# Side-chain choices in a minibinder against an RBP11-like protein

The target is the DNA-directed RNA polymerase RBP11-like dimerisation domain-containing protein from Aphidomorpha.

Target sequence: MTELLEDDVNIGPSELDRTFVFEDEGHTLGSLLTYILESFPETDFCAYSIRHPSENKIYLRLKVKNGHTVEDVFKRGFQELNQLLNHVKKTFNKAISTYEDTKATE

Starting minibinder, 90 residues: SSNLPPSELELELHALAANLPPAPRKALYSVMLEIYEDKLDENPGYKPLSDEEMAKIHGISVEEFREVAVPVRARMRRKRRRRAAARGAQ

Folding the sequences together gives this model.
């Protein structure tokens, strides 16, 4: 049987409890993703930390209930975060453009 | 949602953020400000909006906006230094 471990890069910990590391990220990603993941009924525990501010990265721990996997719950959470951020970006760009147009007509 | 009037779009953003705990709420405002700072960087002749104008667009007080703006501006300065260092390494 050929080894196919690349699609499971975060299997090292259990299927129920894993710490993710995000390079070049801070409180913006950490707080949003933690909030979304904590909102899921499958989530037992989710929190992020910055262990060394000079490292410019965050550690996010996700623990899920039996019957679920960290990979599936995390994937859904990240997908919801991307949808939220796309909506915010679109709506904010519109608000900026409208404000500039209104100011120009004064 | 794409055809909403400007004031309704601002209310939509504020309503979305207002239903969040303080940390994720500040994170959404931080995303918005970072988007704007990138726009300024891409358009050097563009005149920046004041803190008061930005607070009005976010639908928040100037004080709340400044709580968000200080760390974002510090992050953007570091980002700009990394960009300059990468060019200087050429």
């Amino acid at each position: 049987m050929t080894e196919l471990l690349e699609d499971d890069v975060n299997i090292g910990p259990s299927e129920l409890d894993r710490t993710f590391v995000f390079e070049d990220e801070g409180h913006t990603l950490g707080s949003l993703l933690t909030y979304i993941l904590e909102s899921f009924p499958e989530t037992d525990f989710c929190a992020y930390s910055i262990r060394h501010p000079s490292e410019n990265k965050i550690y996010l721990r996700l623990k899920v209930k039996n019957g679920h996997t960290v990979e599936d719950v995390f994937k859904r959470g990240f997908q919801e975060l991307n949808q939220l951020l796309n909506h915010v970006k679109k709506t904010f760009n519109k608000a900026i453009s409208t404000y500039e147009d209104t100011k120009a007509t004064e | 949602s794409s055809n909403l009037p400007p004031s309704e779009l601002e209310l939509e953003l504020h309503a979305l953020a207002a239903n969040l705990p303080p940390a994720p709420r500040k994170a959404l405002y931080s995303v918005m400000l970072e988007i704007y700072e990138d726009k300024l960087d891409e358009n050097p002749g563009y005149k920046p909006l004041s803190d008061e104008e930005m607070a009005k667009i976010h639908g928040i007080s100037v004080e709340e906006f400044r709580e968000v703006a200080v760390p974002v501006r510090a992050r953007m300065r570091r980002k700009r230094r990394r960009r300059a260092a990468a060019r200087g390494a050429q």

The site is a helical surface of the target, with Thr28, Ser31, Leu32 and Tyr35 in one stretch and Leu84 through Lys103 in another. The binder meets it with helices 1 to 3 and neighbouring loops. All structures and binding outcomes here are computed, not measured. Each mutation is made in the binder, starting from the best sequence so far, called the working design.

## Variant 1: p.Leu49Trp

Applied to the starting design, p.Leu49Trp is predicted to favor binding. Leucine in this loop rests against target Tyr99. The larger indole also reaches target Ile96 and hydrogen-bonds to Glu100, which may outweigh the loss of hydrogen bonds from binder Glu12 and Tyr46. Trp49 is carried forward.

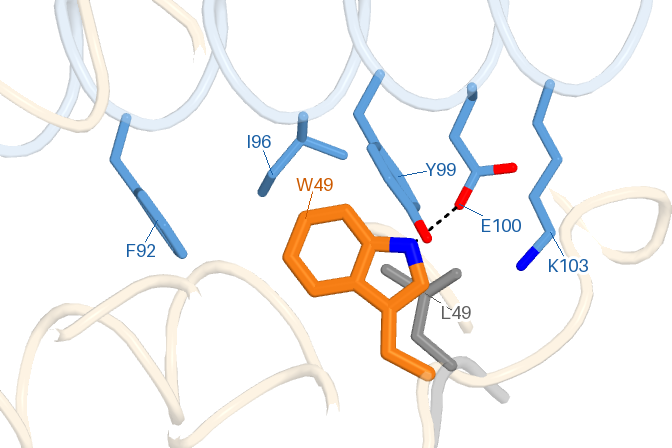
The p.Leu49Trp site, with the old side chain gray, the new one orange, and target residues including Ile96, Tyr99 and Glu100 blue. Only one of the repeated predictions is pictured each time, with dashes for its possible hydrogen bonds; the text follows the consensus of the predictions, so the two can differ.

## Variant 2: p.Tyr46Ile

Predicted affinity after p.Tyr46Ile stands far below that of the working design. The loop tyrosine lies against target Glu100, whereas the isoleucine variant cannot be placed reliably on the target. A short, branched side chain probably cannot replace the broad ring. Tyr46 stays.

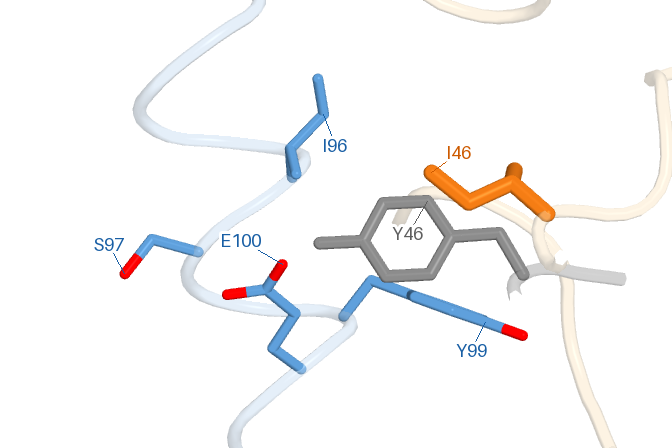
Mutation p.Tyr46Ile beside target Ile96, Tyr99 and Glu100.

## Variant 3: p.Tyr46Arg + p.Lys56His

The complex bearing p.Tyr46Arg + p.Lys56His is likely far looser than with the working design. No dependable binding arrangement emerges. Binder Lys56, in helix 3, has no stable contact beforehand, so suspicion falls on removing the ring beside target Glu100, although the effects are not separated. Neither mutation is kept.

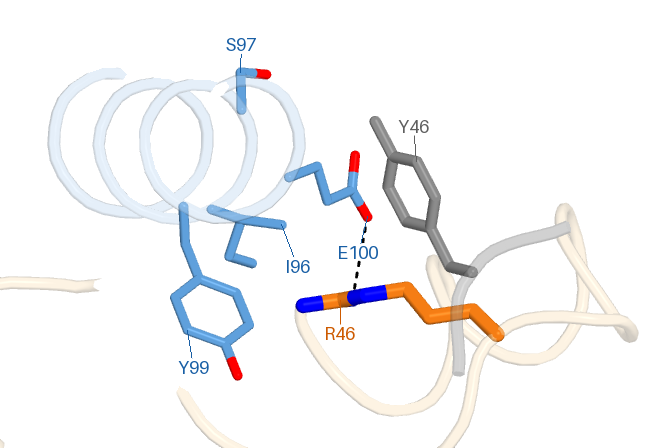
Mutation p.Tyr46Arg with target Ile96, Tyr99 and Glu100.

## Variant 4: p.Glu10Tyr

Binding after p.Glu10Tyr is predicted to be weaker. This helix 1 glutamate has no lasting target partner, yet tyrosine leaves the binder's placement uncertain. The contacts do not explain the loss, and Glu10 remains.

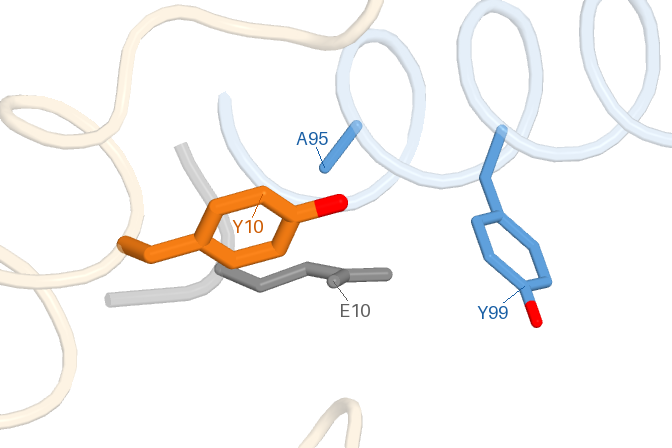
Mutation p.Glu10Tyr with target Ala95 and Tyr99.

## Variant 5: p.Tyr36Arg

In the working design, p.Tyr36Arg is expected to disfavor binding strongly. The helix 2 tyrosine sits against target Phe92 and Ile96, and with arginine the complex has no reliable geometry. A charged group plausibly suits this hydrophobic patch much less than an aromatic ring does. Tyr36 is retained.

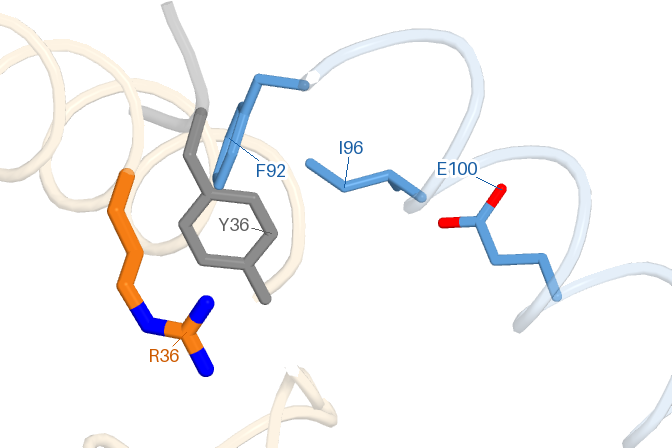
Mutation p.Tyr36Arg near target Phe92, Ile96 and Glu100.

## Variant 6: p.Leu9His + p.Leu20Met

Computed affinity after p.Leu9His + p.Leu20Met stands far above that of the working design. Both positions keep their partners: His9 in helix 1 meets target Lys94 and Ala95, and Met20 in the following loop meets target Tyr35.

Elsewhere, binder Glu12 recovers its hydrogen bond to target His87. Binder Ser7 and Leu13 gain contact with target Thr98 and Val88, respectively, while binder Leu28 leaves target Leu32. The region around helix 1 may therefore sit better, but neither mutation can be credited alone. Both enter the working design.

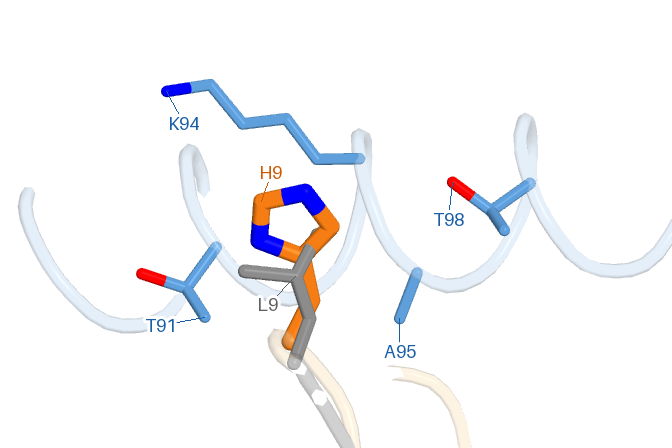
Mutation p.Leu9His among target Thr91, Lys94, Ala95 and Thr98.

## Variant 7: p.Asn19Ser

With p.Asn19Ser, the complex is likely tighter than with the working design. At the end of helix 1, asparagine and serine both merely graze target Tyr35, so the contacts leave the gain unexplained. Ser19 is adopted.

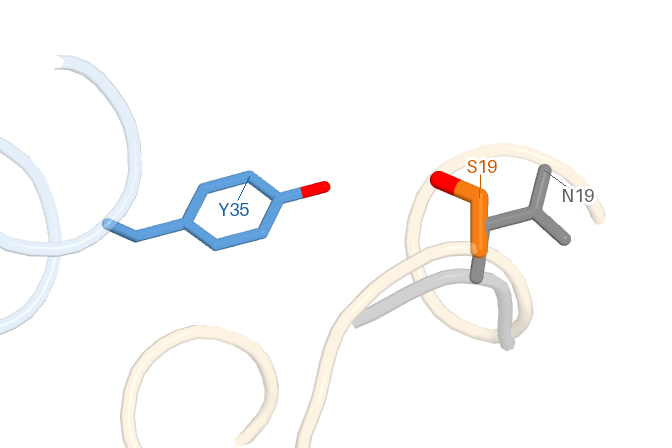
Mutation p.Asn19Ser beside target Tyr35.

## Variant 8: p.Glu12Asp + p.Met20Phe

Modelled binding after p.Glu12Asp + p.Met20Phe is much weaker. The shorter Asp12 loses the hydrogen bond to target His87 and only brushes Thr91. Binder Phe20 keeps target Tyr35 but trades Leu32 for Leu84. Helix 2 gains some packing, while binder Leu4, Ser7 and His9 lose contacts. Either mutation could contribute, and both are dropped.

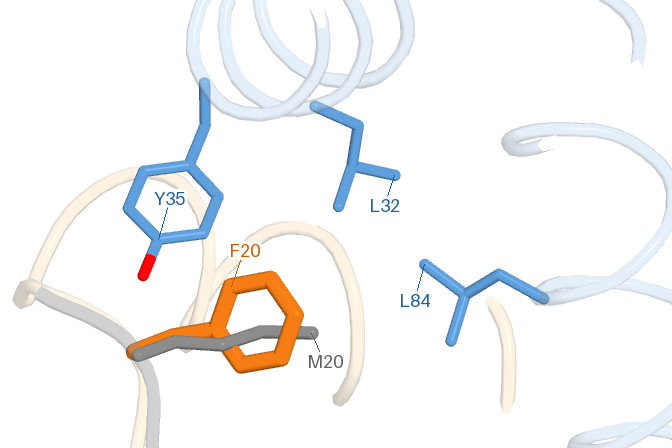
Mutation p.Met20Phe among target Leu32, Tyr35 and Leu84.

## Variant 9: p.Arg75Glu

Applied to the working design, p.Arg75Glu is predicted to be binding-neutral. The helix 4 arginine scarcely reaches target Thr28, and glutamate finds no regular partner. The position seems too peripheral for charge reversal to matter. Arg75 stays.

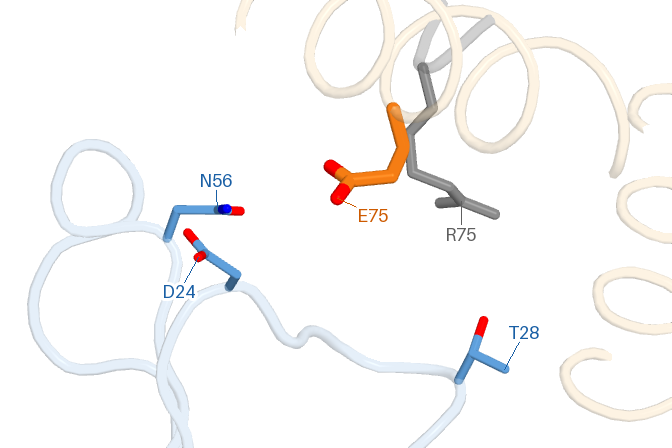
Mutation p.Arg75Glu with target Asp24, Thr28 and Asn56.

## Variant 10: p.Leu4Gln

Expected affinity after p.Leu4Gln is about level with that of the working design. Either side chain in this N-terminal loop lies against target Thr102, suggesting that the contact tolerates a polar residue. Leu4 is kept.

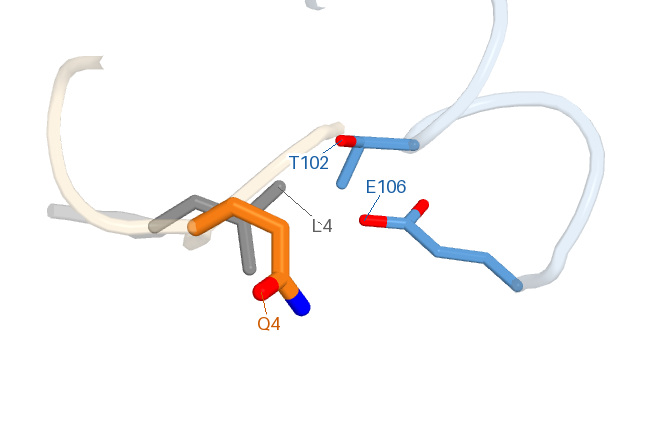
Mutation p.Leu4Gln near target Thr102 and Glu106.

## Variant 11: p.Glu12Asp

The complex bearing p.Glu12Asp alone is likely looser than with the working design. From helix 1, glutamate hydrogen-bonds to target His87 and rests on Thr91, while aspartate holds neither contact. The charge is unchanged, so the missing methylene probably costs the necessary reach. This may account for part of the loss in variant 8. Glu12 remains.

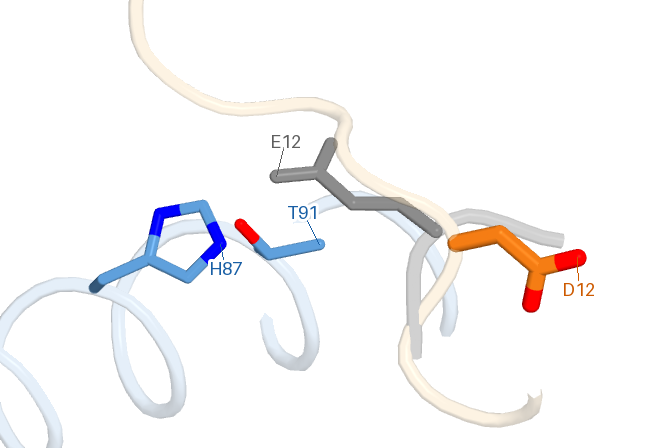
Mutation p.Glu12Asp with target His87 and Thr91.

## Variant 12: p.Ala23Thr

Predicted binding after p.Ala23Thr is about the same. Alanine near the start of helix 2 skims target Ser31, and threonine adds only a glancing contact with target Tyr48, apparently too little to matter. The working design is unchanged.

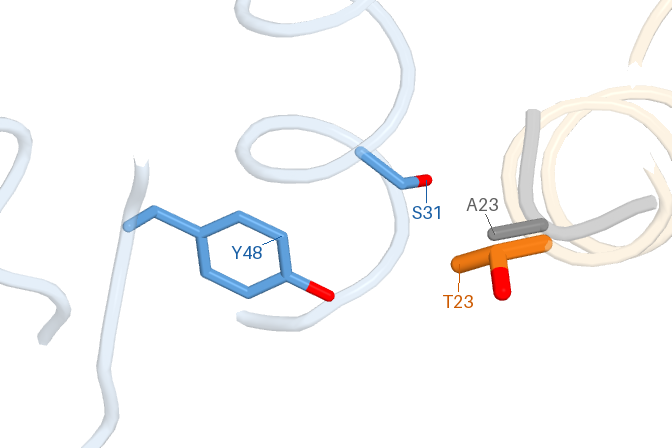
Mutation p.Ala23Thr beside target Ser31 and Tyr48.

## Variant 13: p.Leu16Lys

Introducing p.Leu16Lys is predicted to disfavor binding sharply. The helix 1 leucine nestles against target Leu84, and the lysine variant has no trustworthy placement. Burying a charge against a nonpolar side chain is costly, which may explain the result. Leu16 stays.

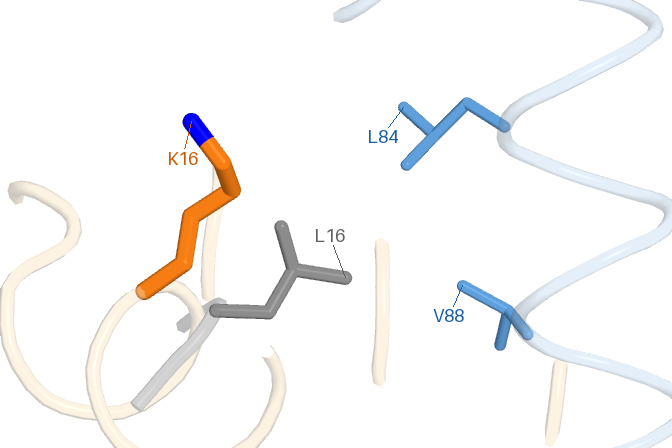
The p.Leu16Lys variant laid onto the earlier design's pose, with target Leu84 and Val88.

## Variant 14: p.Pro24Asn

Modelled affinity after p.Pro24Asn falls below that of the working design. Asparagine preserves the contact with target Tyr35 and adds a hydrogen bond to the backbone of target Ser31, but binder Met20 loses target Leu32. The new bond may not repay the loss of that packing and of proline's rigidity early in helix 2. Pro24 is retained.

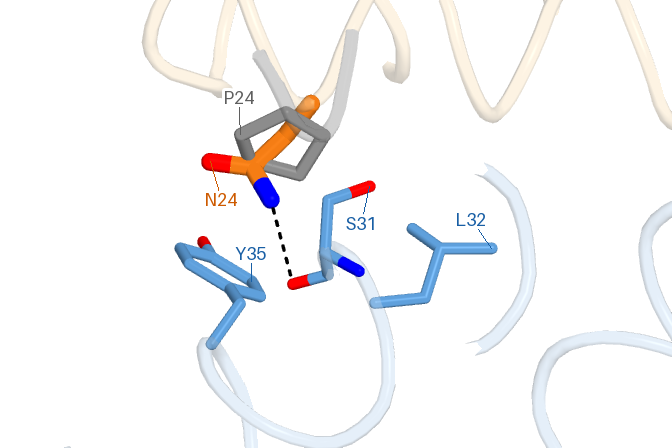
Mutation p.Pro24Asn near target Ser31, Leu32 and Tyr35.

## Variant 15: p.Trp49Leu

The reversion p.Trp49Leu likely gives a tighter complex than the working design does. Leucine keeps target Tyr99 but gives up Ile96 and Glu100. Although some packing is also lost elsewhere, binder Ser1 gains a backbone hydrogen bond to target Glu106, and binder Leu4 and Tyr36 gain target Tyr99 and Phe92, respectively.

The preference is opposite to that in variant 1. Binder positions 9, 19 and 20 have changed since then, so the better size at position 49 may depend on how the whole binder sits. Leu49 is carried forward.

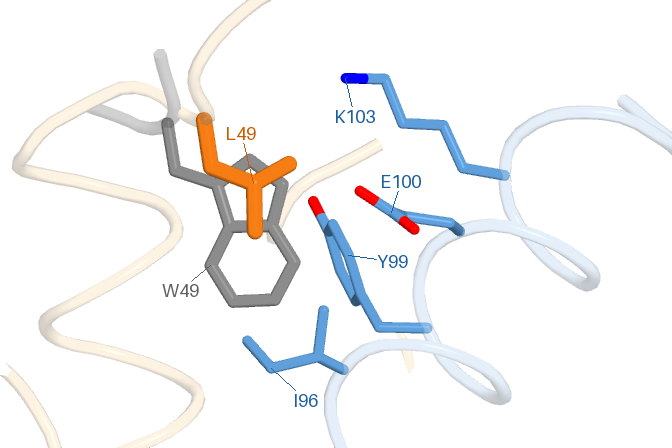
Mutation p.Trp49Leu with target Ile96, Tyr99, Glu100 and Lys103.

## Variant 16: p.Lys56Leu

Computed binding after p.Lys56Leu is essentially unchanged. The helix 3 lysine now leans on target Tyr99, which leucine hardly reaches. Binder Leu49 gains target Ile96 while binder Ser1 loses its hydrogen bond, and these shifts may cancel. Lys56 stays.

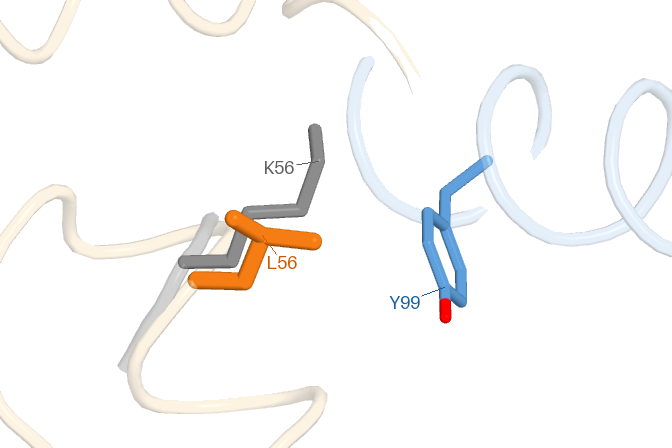
Mutation p.Lys56Leu beside target Tyr99.

## Variant 17: p.Leu49Arg

Applied to the working design, p.Leu49Arg is expected to disfavor binding greatly. Arginine loses the loop's contact with target Tyr99 and finds no stable substitute, while binder Ser1, Leu4 and Ser7 also lose contacts. Bulk without hydrophobic character appears insufficient here. Leu49 remains.

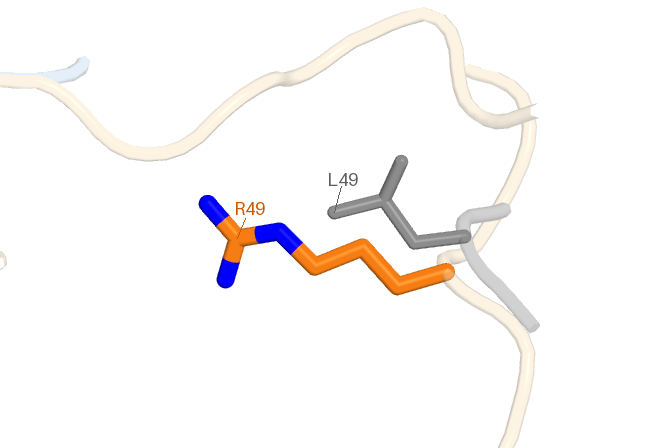
Mutation p.Leu49Arg, with the old binder laid onto the new pose and no target residue drawn.

## Variant 18: p.Leu49Ser

Predicted affinity after p.Leu49Ser stands far below that of the working design. Small, polar serine also fails to hold target Tyr99, and binder Ser1, Ser7 and Met20 lose contacts. Together, the substitutions suggest that this loop needs a sizeable nonpolar surface against the target's ring. Leu49 is kept.

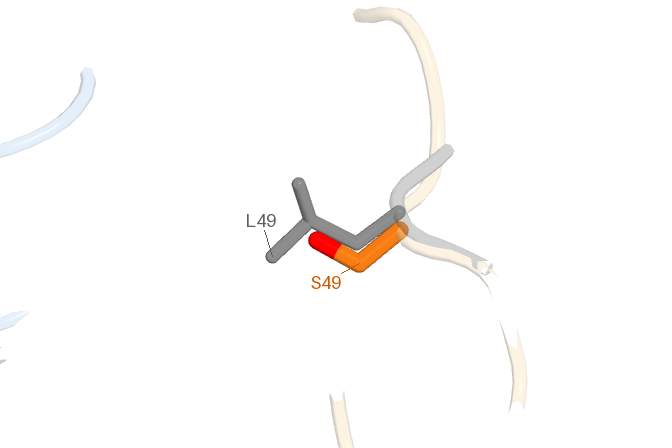
Mutation p.Leu49Ser, shown without target residues and with the old binder overlaid on the new pose.

## The resulting design

The best design is variant 15, which differs from the start by p.Leu9His + p.Asn19Ser + p.Leu20Met. It is predicted to bind far better than the start, and its interface is modelled with confidence.

Final sequence: SSNLPPSEHELELHALAASMPPAPRKALYSVMLEIYEDKLDENPGYKPLSDEEMAKIHGISVEEFREVAVPVRARMRRKRRRRAAARGAQ

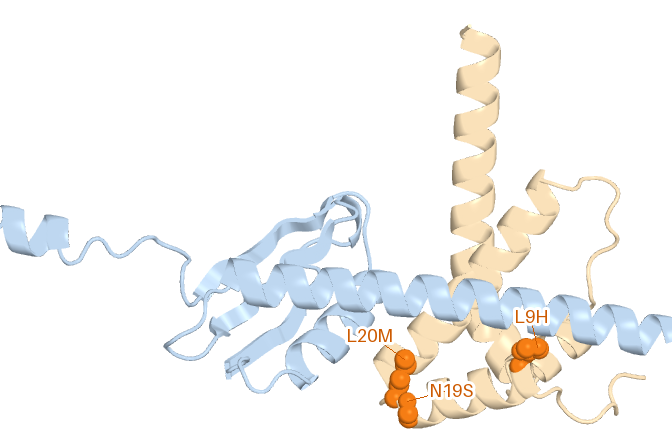
The whole final complex, with the target pale blue, the binder pale orange and side chains that differ from the start as orange spheres.

## What the target wants from a binder

The predictions favor a hydrophobic face along the target's helical surface. Binder Leu16 covers target Leu84, while binder Leu13, Met32, Ile35, Tyr36 and Ile57 gather around target Phe92. Tyrosine is preferred over the replacements tried at binder positions 36 and 46. Position 49 calls for a substantial hydrophobic side chain against target Tyr99, with leucine ahead in the final background.

Polar contacts flank this face. Binder Glu12 appears to need its full length to reach target His87. Binder Tyr46 hydrogen-bonds to target Glu100, and binder Glu53, never varied, forms a salt bridge with target Lys103. The predictions also favor binder His9 and Met20 as a pair, along with Ser19 and Pro24, while positions 4, 23, 56 and 75 tolerate the single changes tried.

They disfavor positive charge at binder positions 16, 36 and 49, and probably 46, as well as tyrosine at 10, aspartate at 12, asparagine at 24, isoleucine at 46 and serine at 49.